# A nanobody against a helical face of a CHP02436-containing protein

A helical surface that mixes leucines and a proline with charged side chains poses a double problem. A binder must cover the nonpolar atoms while leaving each nearby charge a partner or access to water. Here the surface belongs to a CHP02436-containing protein from Cyanobacteriota, and the binder is a 119-residue nanobody. None of these binders has been made or tested, and all structures and outcomes are computed.

Target sequence: MNQQQHITDRTFNFAVRIVNLCKILDEKPGVGRVLYKQLIRSGTSIGANVEESQSAQSKADFVSKLQIALKEAKETKYWLRILVTTSIVEEHKLLPLITENEEIIKVLAAIVVKTKQNQSS

Starting nanobody: EVQLVESGGGLVQAGGSLRLFCAASGFTVSSSPMAWLRQAPGKRREWVALINPYGTTNYAKSVKDRFTISRDNAKNTVSLQMNSLKPEDTAIYFCAKYEDVYDIDDFSWGQGTQVTVSS

The two are predicted to dock like this:
């Protein structure tokens, strides 16, 4: 399987789901309306950086873009944890998003490691 | 129309096994995150297992290593293999389809199937 094509589609679909969650958070009064602004920025930036990496001019540039995406994915995980821990959203409603976020972190990390190994050869 | 029909529940002794099935119509089971949830008497509905469109599975801590979620795309079904059953697993089990829009009531699920584990 082409990991780069798979991750590009995966992070785009994830970003769409984050936007849809944030629409719901925006409609309700409370701290969720403030928190979603952080969540939407980090959650959509993952895919934006993965897309940008597809036009990288070097392996080093490619790794740099994916490391930014990885950083954004970890930040997104933090915001989702806050939403669940504070009961702004019930855990079972966010499970597909939370588990997908963790998988995206794993995939991005694996691509970076593989690319650095090829860079050394 | 999205429909989910759970089956395979029943009475089983502690330590035993059951396999639950969820027959889906109106959508393809591989196109959405699918889950099993359960509800014991007097308790809130809790998640049990999740399979995402990419085939990745996740489990609640209480059932990890005992339960296995899988899907059969040809039959358009989702299954839950339950091993080493405990009385605490007694509940109505529901198959759920997650939607892309995170509305409070934006789950499709069936009527459930009863699992009763005797000590």
């Amino acid at each position: 399987m082409n990991q780069q094509q798979h991750i590009t589609d995966r992070t785009f679909n994830f970003a769409v789901r984050i936007v849809n969650l944030c629409k719901i958070l925006d409609e309700k009064p409370g701290v969720g309306r403030v928190l979603y602004k952080q969540l939407i920025r980090s959650g959509t930036s993952i895919g934006a950086n993965v897309e940008e990496s597809q036009s990288a001019q070097s392996k080093a540039d490619f790794v740099s873009k994916l490391q930014i995406a990885l950083k954004e994915a970890k930040e997104t995980k933090y915001w989702l944890r806050i939403l669940v821990t504070t009961s702004i959203v019930e855990e079972h409603k966010l499970l597909p998003l939370i588990t997908e976020n963790e998988e995206i972190i794993k995939v991005l990390a694996a691509i970076v490691v593989k690319t650095k190994q090829n860079q050394s050869s | 129309e999205v429909q989910l029909v759970e089956s395979g529940g029943g009475l089983v002794q502690a330590g035993g096994s059951l396999r639950l099935f969820c027959a889906a119509s109106g959508f393809t089971v591989s196109s959405s995150p699918m889950a099993w949830l359960r509800q014991a008497p007097g308790k809130r509905r809790e998640w049990v297992a999740l399979i995402n469109p990419y085939g990745t599975t996740n489990y609640a801590k209480s059932v990890k290593d005992r339960f296995t979620i899988s899907r059969d795309n040809a039959k358009n079904t989702v299954s839950l293999q339950m091993n080493s059953l405990k009385p605490e697993d007694t509940a109505i089990y529901f198959c759920a389809k997650y939607e892309d829009v995170y509305d409070i009531d934006d789950f499709s699920w069936g009527q459930g199937t009863q699992v009763t584990v005797s000590s």

Numbering is sequential along each chain, with no antibody scheme. Residues belong to the binder unless marked as the target's. Each step alters the template, the best design so far, and is compared with it.

## The CDR loops against the helices

Step 1. Would the variant with L50F and D100F bind the target less well than the template?

Result: Yes, it is predicted to bind less well, and the template stays. Leu50 in CDR2 rests against target Leu95, Pro96 and Thr99, while Asp100 in CDR3 makes a backbone hydrogen bond to target Asn20. The variant cannot be placed reliably on the target. A ring may crowd position 50, but either change could be responsible.

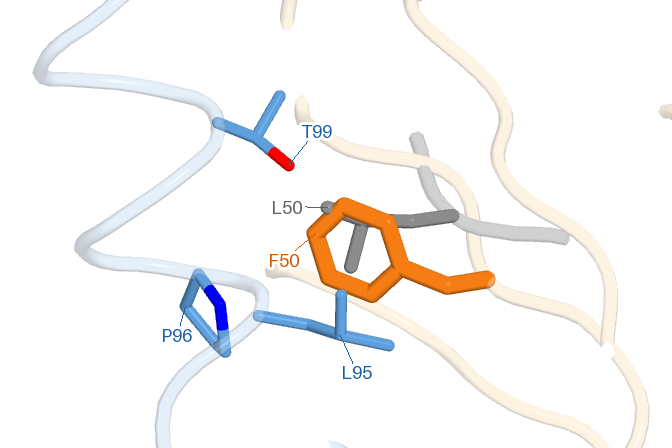
L50F is shown with the old side chain in gray, the new one in orange, and target Leu95, Pro96 and Thr99 in blue. Each close-up shows one of several predicted models, with close polar atoms joined by dashes; the text follows the consensus of the predictions, so the two can differ.

Step 2. Is the variant with Y54K and F107G better than the template, worse, or the same?

Result: Worse, by prediction, so neither change is kept. Tyr54 in CDR2 lies against target His6, Arg10 and Glu100, and Phe107 in CDR3 covers target His92 and Lys93. With both rings gone, no dependable binding arrangement emerges. Lost packing at either position, or a positive charge near target Arg10, could explain this.

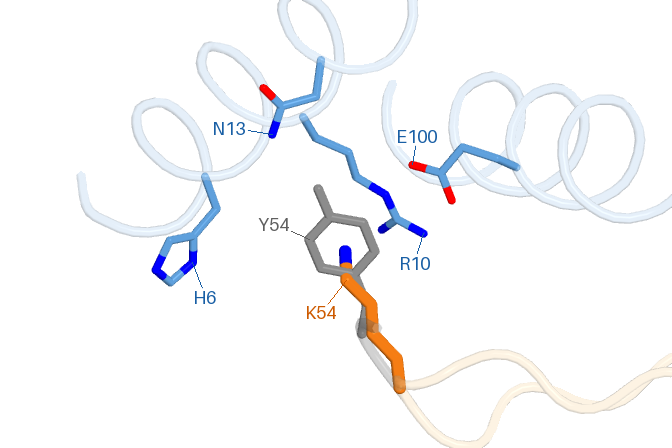
Y54K is shown with target His6, Arg10, Asn13 and Glu100.

Step 3. Is the Y98G variant predicted to be the better binder?

Result: No, it is predicted to be far worse and is dropped. Tyr98 in CDR3 hydrogen-bonds to the backbone of target His92 and presses against target Lys93 and Pro96. Glycine has no side chain for either job, and the variant's placement becomes uncertain. This single change suggests that Tyr98 is an anchor.

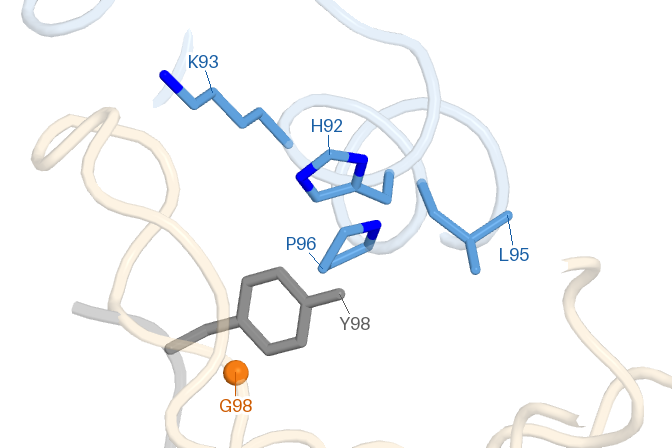
Y98G is shown with target His92, Lys93, Leu95 and Pro96.

Step 4. With P33Y and Y102W, does the nanobody still hold the target as well as before?

Result: Yes, about as well in the model, and the template stands. In CDR1, Tyr33 meets target Arg17 and Pro96, as proline does. In CDR3, Trp102 leans on target Asn20, whereas Tyr102 meets target Leu21, Lys93 and Leu97. Tyr98 gains contact with target Leu95 and Asp105 forms a salt bridge with target Lys93, while Leu50 and Tyr54 lose some packing. These gains and losses may cancel.

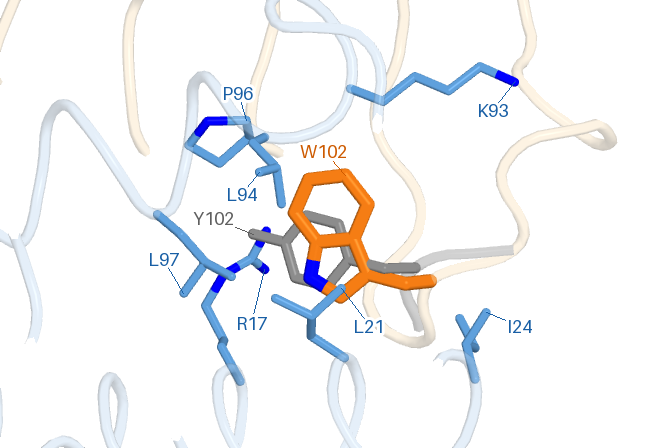
Y102W is shown with target Arg17, Leu21, Ile24, Lys93, Leu94, Pro96 and Leu97.

## CDR3 and the patch beneath Leu50

Step 5. Is V101Y a gain or a loss for binding?

Result: A predicted gain, and this variant becomes the template. Val101 only grazes target Asn20 and Ile24, and Tyr101 only grazes target Asn20, so direct contact explains little. Elsewhere, framework Trp47 gains packing and a hydrogen bond with target Glu91, and Asn58 gains a hydrogen bond to target Thr99, although Phe107 leaves target Lys93. The tyrosine may adjust how the whole nanobody sits.

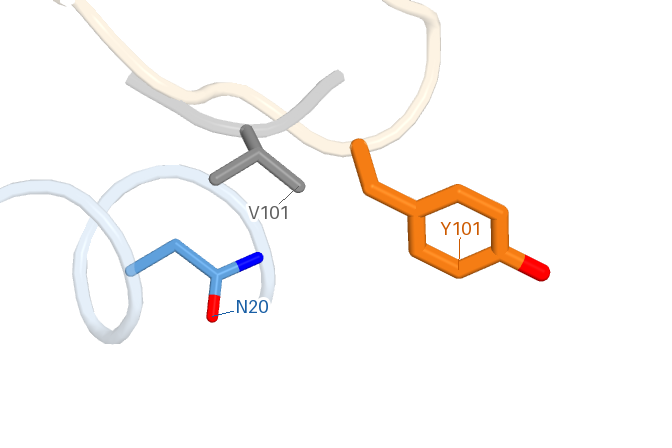
V101Y is shown near target Asn20, with the old binder laid onto the new pose.

Step 6. Is the effect of L50G with Y98F on affinity positive, negative, or null?

Result: Strongly negative, as computed, and both are discarded. Glycine removes the side chain covering target Leu95, Pro96 and Thr99. Phenylalanine keeps the ring at position 98 but lacks the hydroxyl for bonding to the backbone of target His92. No trustworthy complex results, and the two losses cannot be separated.

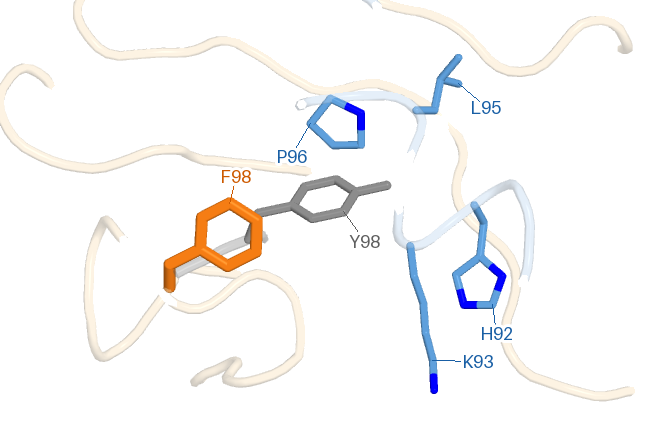
Y98F is shown with target His92, Lys93, Leu95 and Pro96.

Step 7. Would the I104E variant bind less well than the template?

Result: No, it is expected to bind about as well, and the template is unchanged. Ile104 touches target Leu21 and Lys93, whereas glutamate finds no lasting partner. Asp106 picks up contact with target Lys93, and Tyr54 loses target His6. The packing of Ile104 appears dispensable.

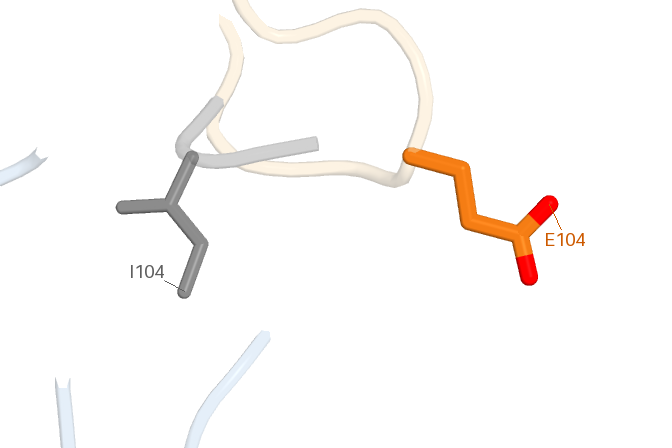
I104E is shown with the old binder laid onto the new pose and no target residue near enough to draw.

Step 8. Is the variant with Y98T and Y101Q better, worse, or the same?

Result: Far worse, by prediction, and it is set aside. Threonine is probably too short to replace Tyr98 against target Pro96 and the backbone of target His92. Glutamine also replaces the tyrosine favored in step 5, beside target Asn20. The variant has no reliable pose, and both changes may contribute.

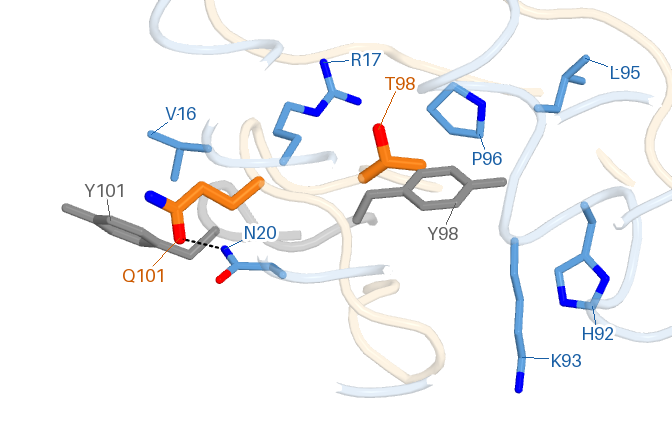
Y101Q and Y98T are shown with target Val16, Arg17, Asn20, His92, Lys93, Leu95 and Pro96.

Step 9. Is the L50M variant predicted to be the better binder?

Result: No, it is predicted to be worse, so Leu50 stays. Methionine keeps contact with target Leu95 and Thr99 but misses target Pro96. In the framework, Leu37 loses target His92 and Trp47 loses its hold on target Glu91. Both side chains at position 50 are nonpolar, which suggests that leucine's branched shape matters.

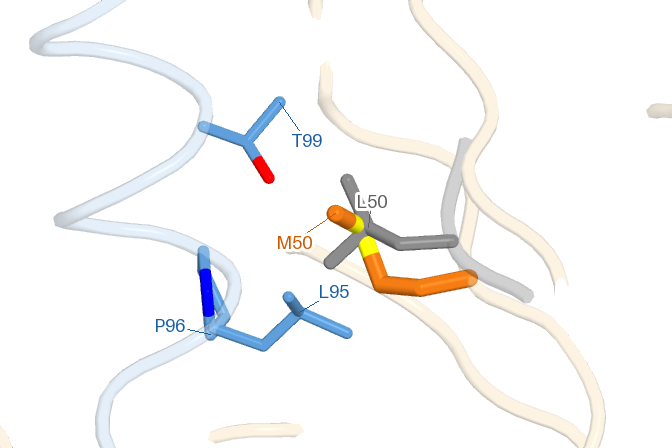
L50M is shown with target Leu95, Pro96 and Thr99.

Step 10. With L50F and Y98M, does the nanobody hold on as well as before?

Result: No, its modelled hold is far weaker, and the template remains. Leu50 and Tyr98 both meet target Pro96, and replacing them leaves no convincing placement. Methionine cannot reproduce the tyrosine's hydrogen bond to target His92. The large drop matches the other variants lacking Tyr98, although L50F may add to it.

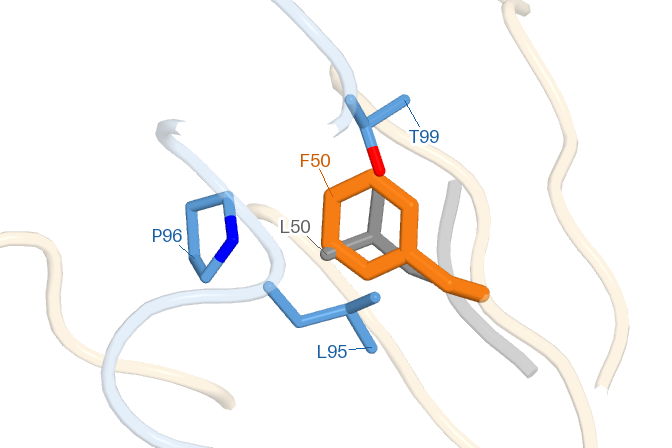
L50F is shown with target Leu95, Pro96 and Thr99.

## Around the target's charged side chains

Step 11. Is T56K a gain or a loss for binding?

Result: A predicted loss, so Thr56 stays. This small CDR2 residue only brushes target Arg10, Thr99 and Glu103, yet the lysine variant cannot be positioned with confidence. Lysine could in principle pair with the glutamate, but its length or repulsion from the arginine may outweigh that.

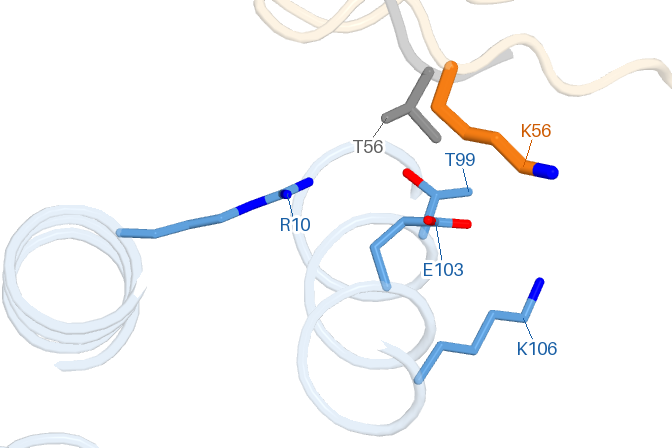
T56K is shown with target Arg10, Thr99, Glu103 and Lys106.

Step 12. Is the effect of E99D on affinity positive, negative, or null?

Result: Positive, as computed, and the change enters the template. Neither Glu99 nor Asp99 keeps contact with the target, but nearby Tyr101 gains a backbone hydrogen bond to target Asn20. A shorter side chain with the same charge may favor a CDR3 shape that presents this backbone better.

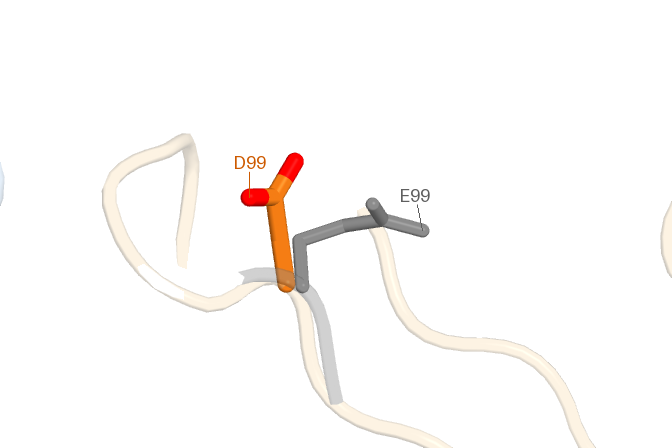
E99D is shown with no target residue near enough to draw.

Step 13. Would the variant with P33D and D105N bind less well than the template?

Result: No, it is predicted to bind better, and both changes carry forward. Asp33 keeps proline's contact with target Pro96 and adds a salt bridge to target Arg17, while Asp100 loses its backbone bond to that arginine. Asn105 gives up aspartate's salt bridges to target Lys28 and Lys93 and merely skims target Ile24 and Lys93. The new charge pair may be worth more than the old ones, but neither change is examined alone.

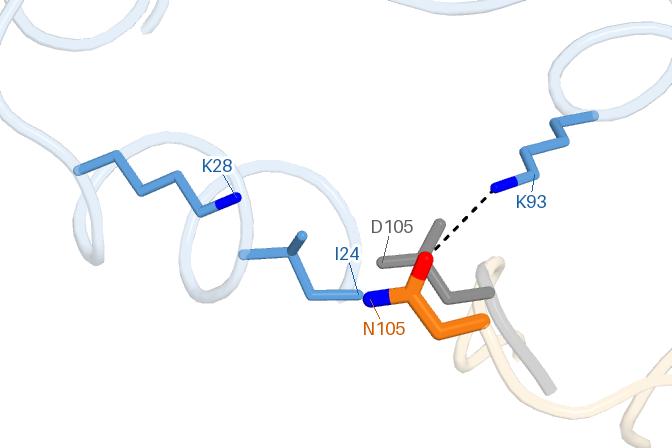
D105N is shown with target Ile24, Lys28 and Lys93.

## CDR2 and the aromatic residues of CDR3

Step 14. Is the Y54D variant better, worse, or the same?

Result: Far worse in predicted binding, so Tyr54 stays. The tyrosine lies against target Arg10 and Glu100 and hydrogen-bonds to target Asn13. Aspartate trades this for a salt bridge to target Arg10. Asn52, Thr56 and Asn58 also lose their hydrogen bonds to target Glu100, Arg10 and Thr99, respectively. The ring seems to support a CDR2 network that a salt bridge cannot replace.

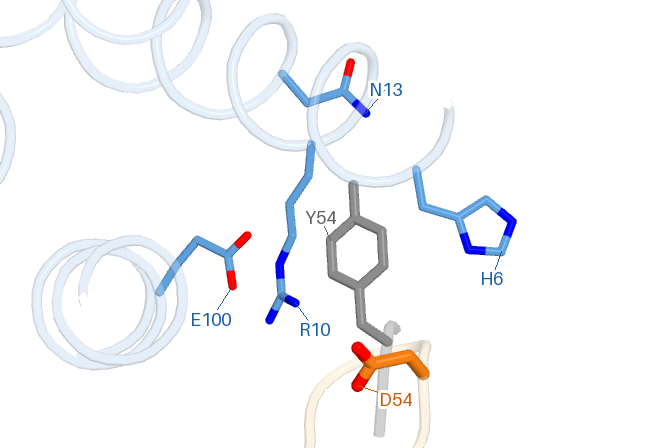
Y54D is shown with target His6, Arg10, Asn13 and Glu100.

Step 15. Is the variant with Y54L and Y101K predicted to be the better binder?

Result: No, it is predicted to be worse and is not kept. Leu54 touches target Gln5 and Arg10 but lacks the bond to target Asn13, and Lys101 loses the backbone bond to target Asn20. The nanobody shifts: Tyr98 moves its hydrogen bond from target His92 to the backbone of target Lys93, and Tyr102 leaves target Arg17 and gains target Lys23 and Glu27. Either change could drive the movement.

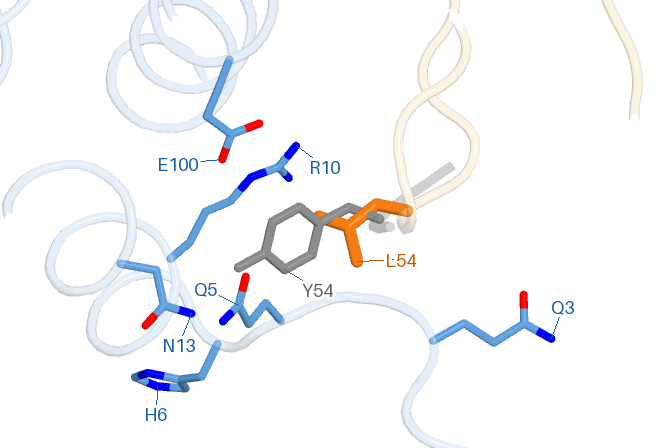
Y54L is shown with target Gln3, Gln5, His6, Arg10, Asn13 and Glu100.

Step 16. With N52L and F107Y, does the nanobody still hold on as well?

Result: No, its computed hold is far weaker, and both are dropped. Leu52 touches target Pro96, Thr99 and Glu100 but forfeits asparagine's hydrogen bond to that glutamate. Tyr107 keeps its ring against target His92 and adds a hydrogen bond to it, while Tyr102 loses target Leu21. Covering a carboxylate while removing its partner is a plausible cost, though F107Y may share the blame.

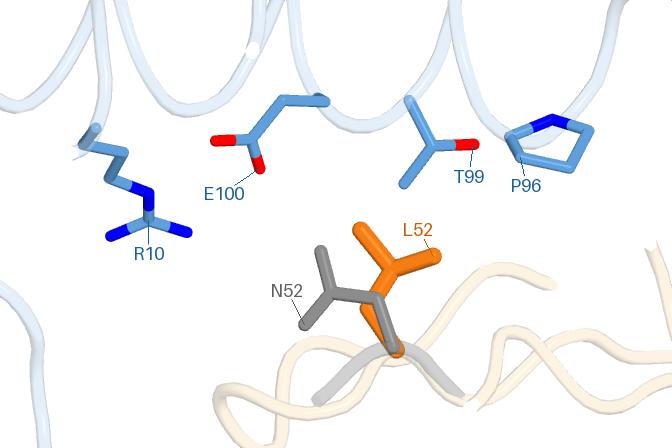
N52L is shown with target Arg10, Pro96, Thr99 and Glu100.

Step 17. Is Y102R a gain or a loss for binding?

Result: Seemingly neither, since predicted binding is about the same, and the template stays. Tyr102 meets target Arg17, Leu21, Pro96 and Leu97 and bonds to the backbone of target Lys93, whereas arginine hardly reaches target Asn20. Ile104 loses target Leu21, and Tyr101 swaps its bond to target Asn20 for packing. Asp100 may compensate, gaining a salt bridge to target Arg17 and a backbone bond to target Asn20.

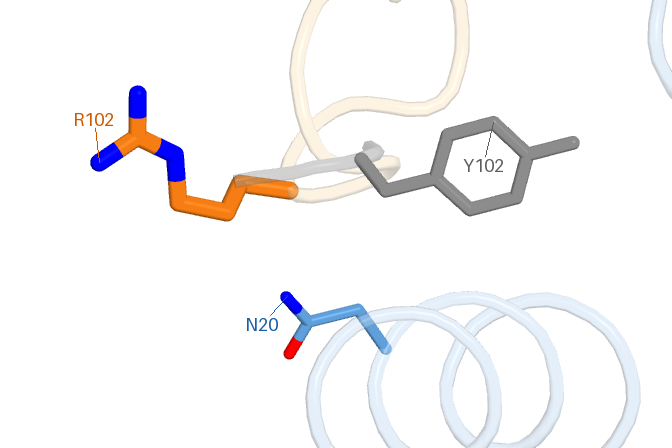
Y102R is shown near target Asn20, with the old binder laid onto the new pose.

## The whole interface

The best design of the series carries P33D, E99D, V101Y and D105N. It is predicted to bind far better than the start, with moderate confidence in the modelled interface.

Final sequence: EVQLVESGGGLVQAGGSLRLFCAASGFTVSSSDMAWLRQAPGKRREWVALINPYGTTNYAKSVKDRFTISRDNAKNTVSLQMNSLKPEDTAIYFCAKYDDYYDINDFSWGQGTQVTVSS

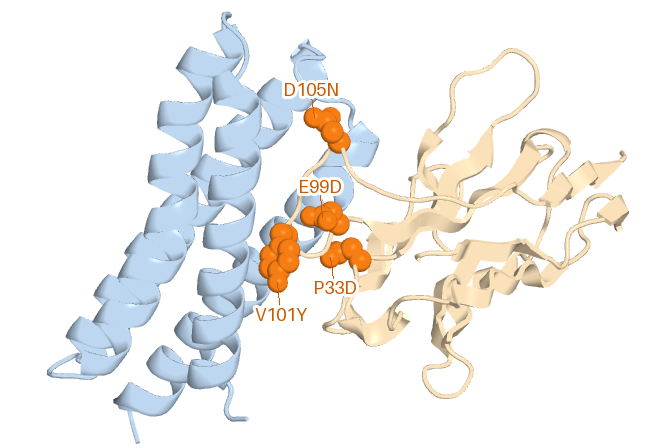
The final complex is shown with the target in pale blue, the binder in pale orange, and side chains that differ from the start as orange spheres.

The predictions favor tyrosine at position 98 to reach the backbone of target His92, branched leucine at 50 over target Leu95 and Pro96, and tyrosine at 54 against target Arg10, Asn13 and Glu100. Small polar residues at 52, 56 and 58 supply hydrogen bonds around them, and Trp47 meets target Glu91, although positions 47 and 58 are never varied. Asp99 and Tyr101 are also favored, probably through loop shape and seating. So is Asp33 opposite target Arg17, at least together with Asn105.

Positions 102 and 104 tolerate the replacements tried, despite their contacts. The predictions argue against removing the tyrosine at 54 or 98, reshaping Leu50, placing lysine at 56 and, less certainly, covering target Glu100 with a nonpolar side chain at 52.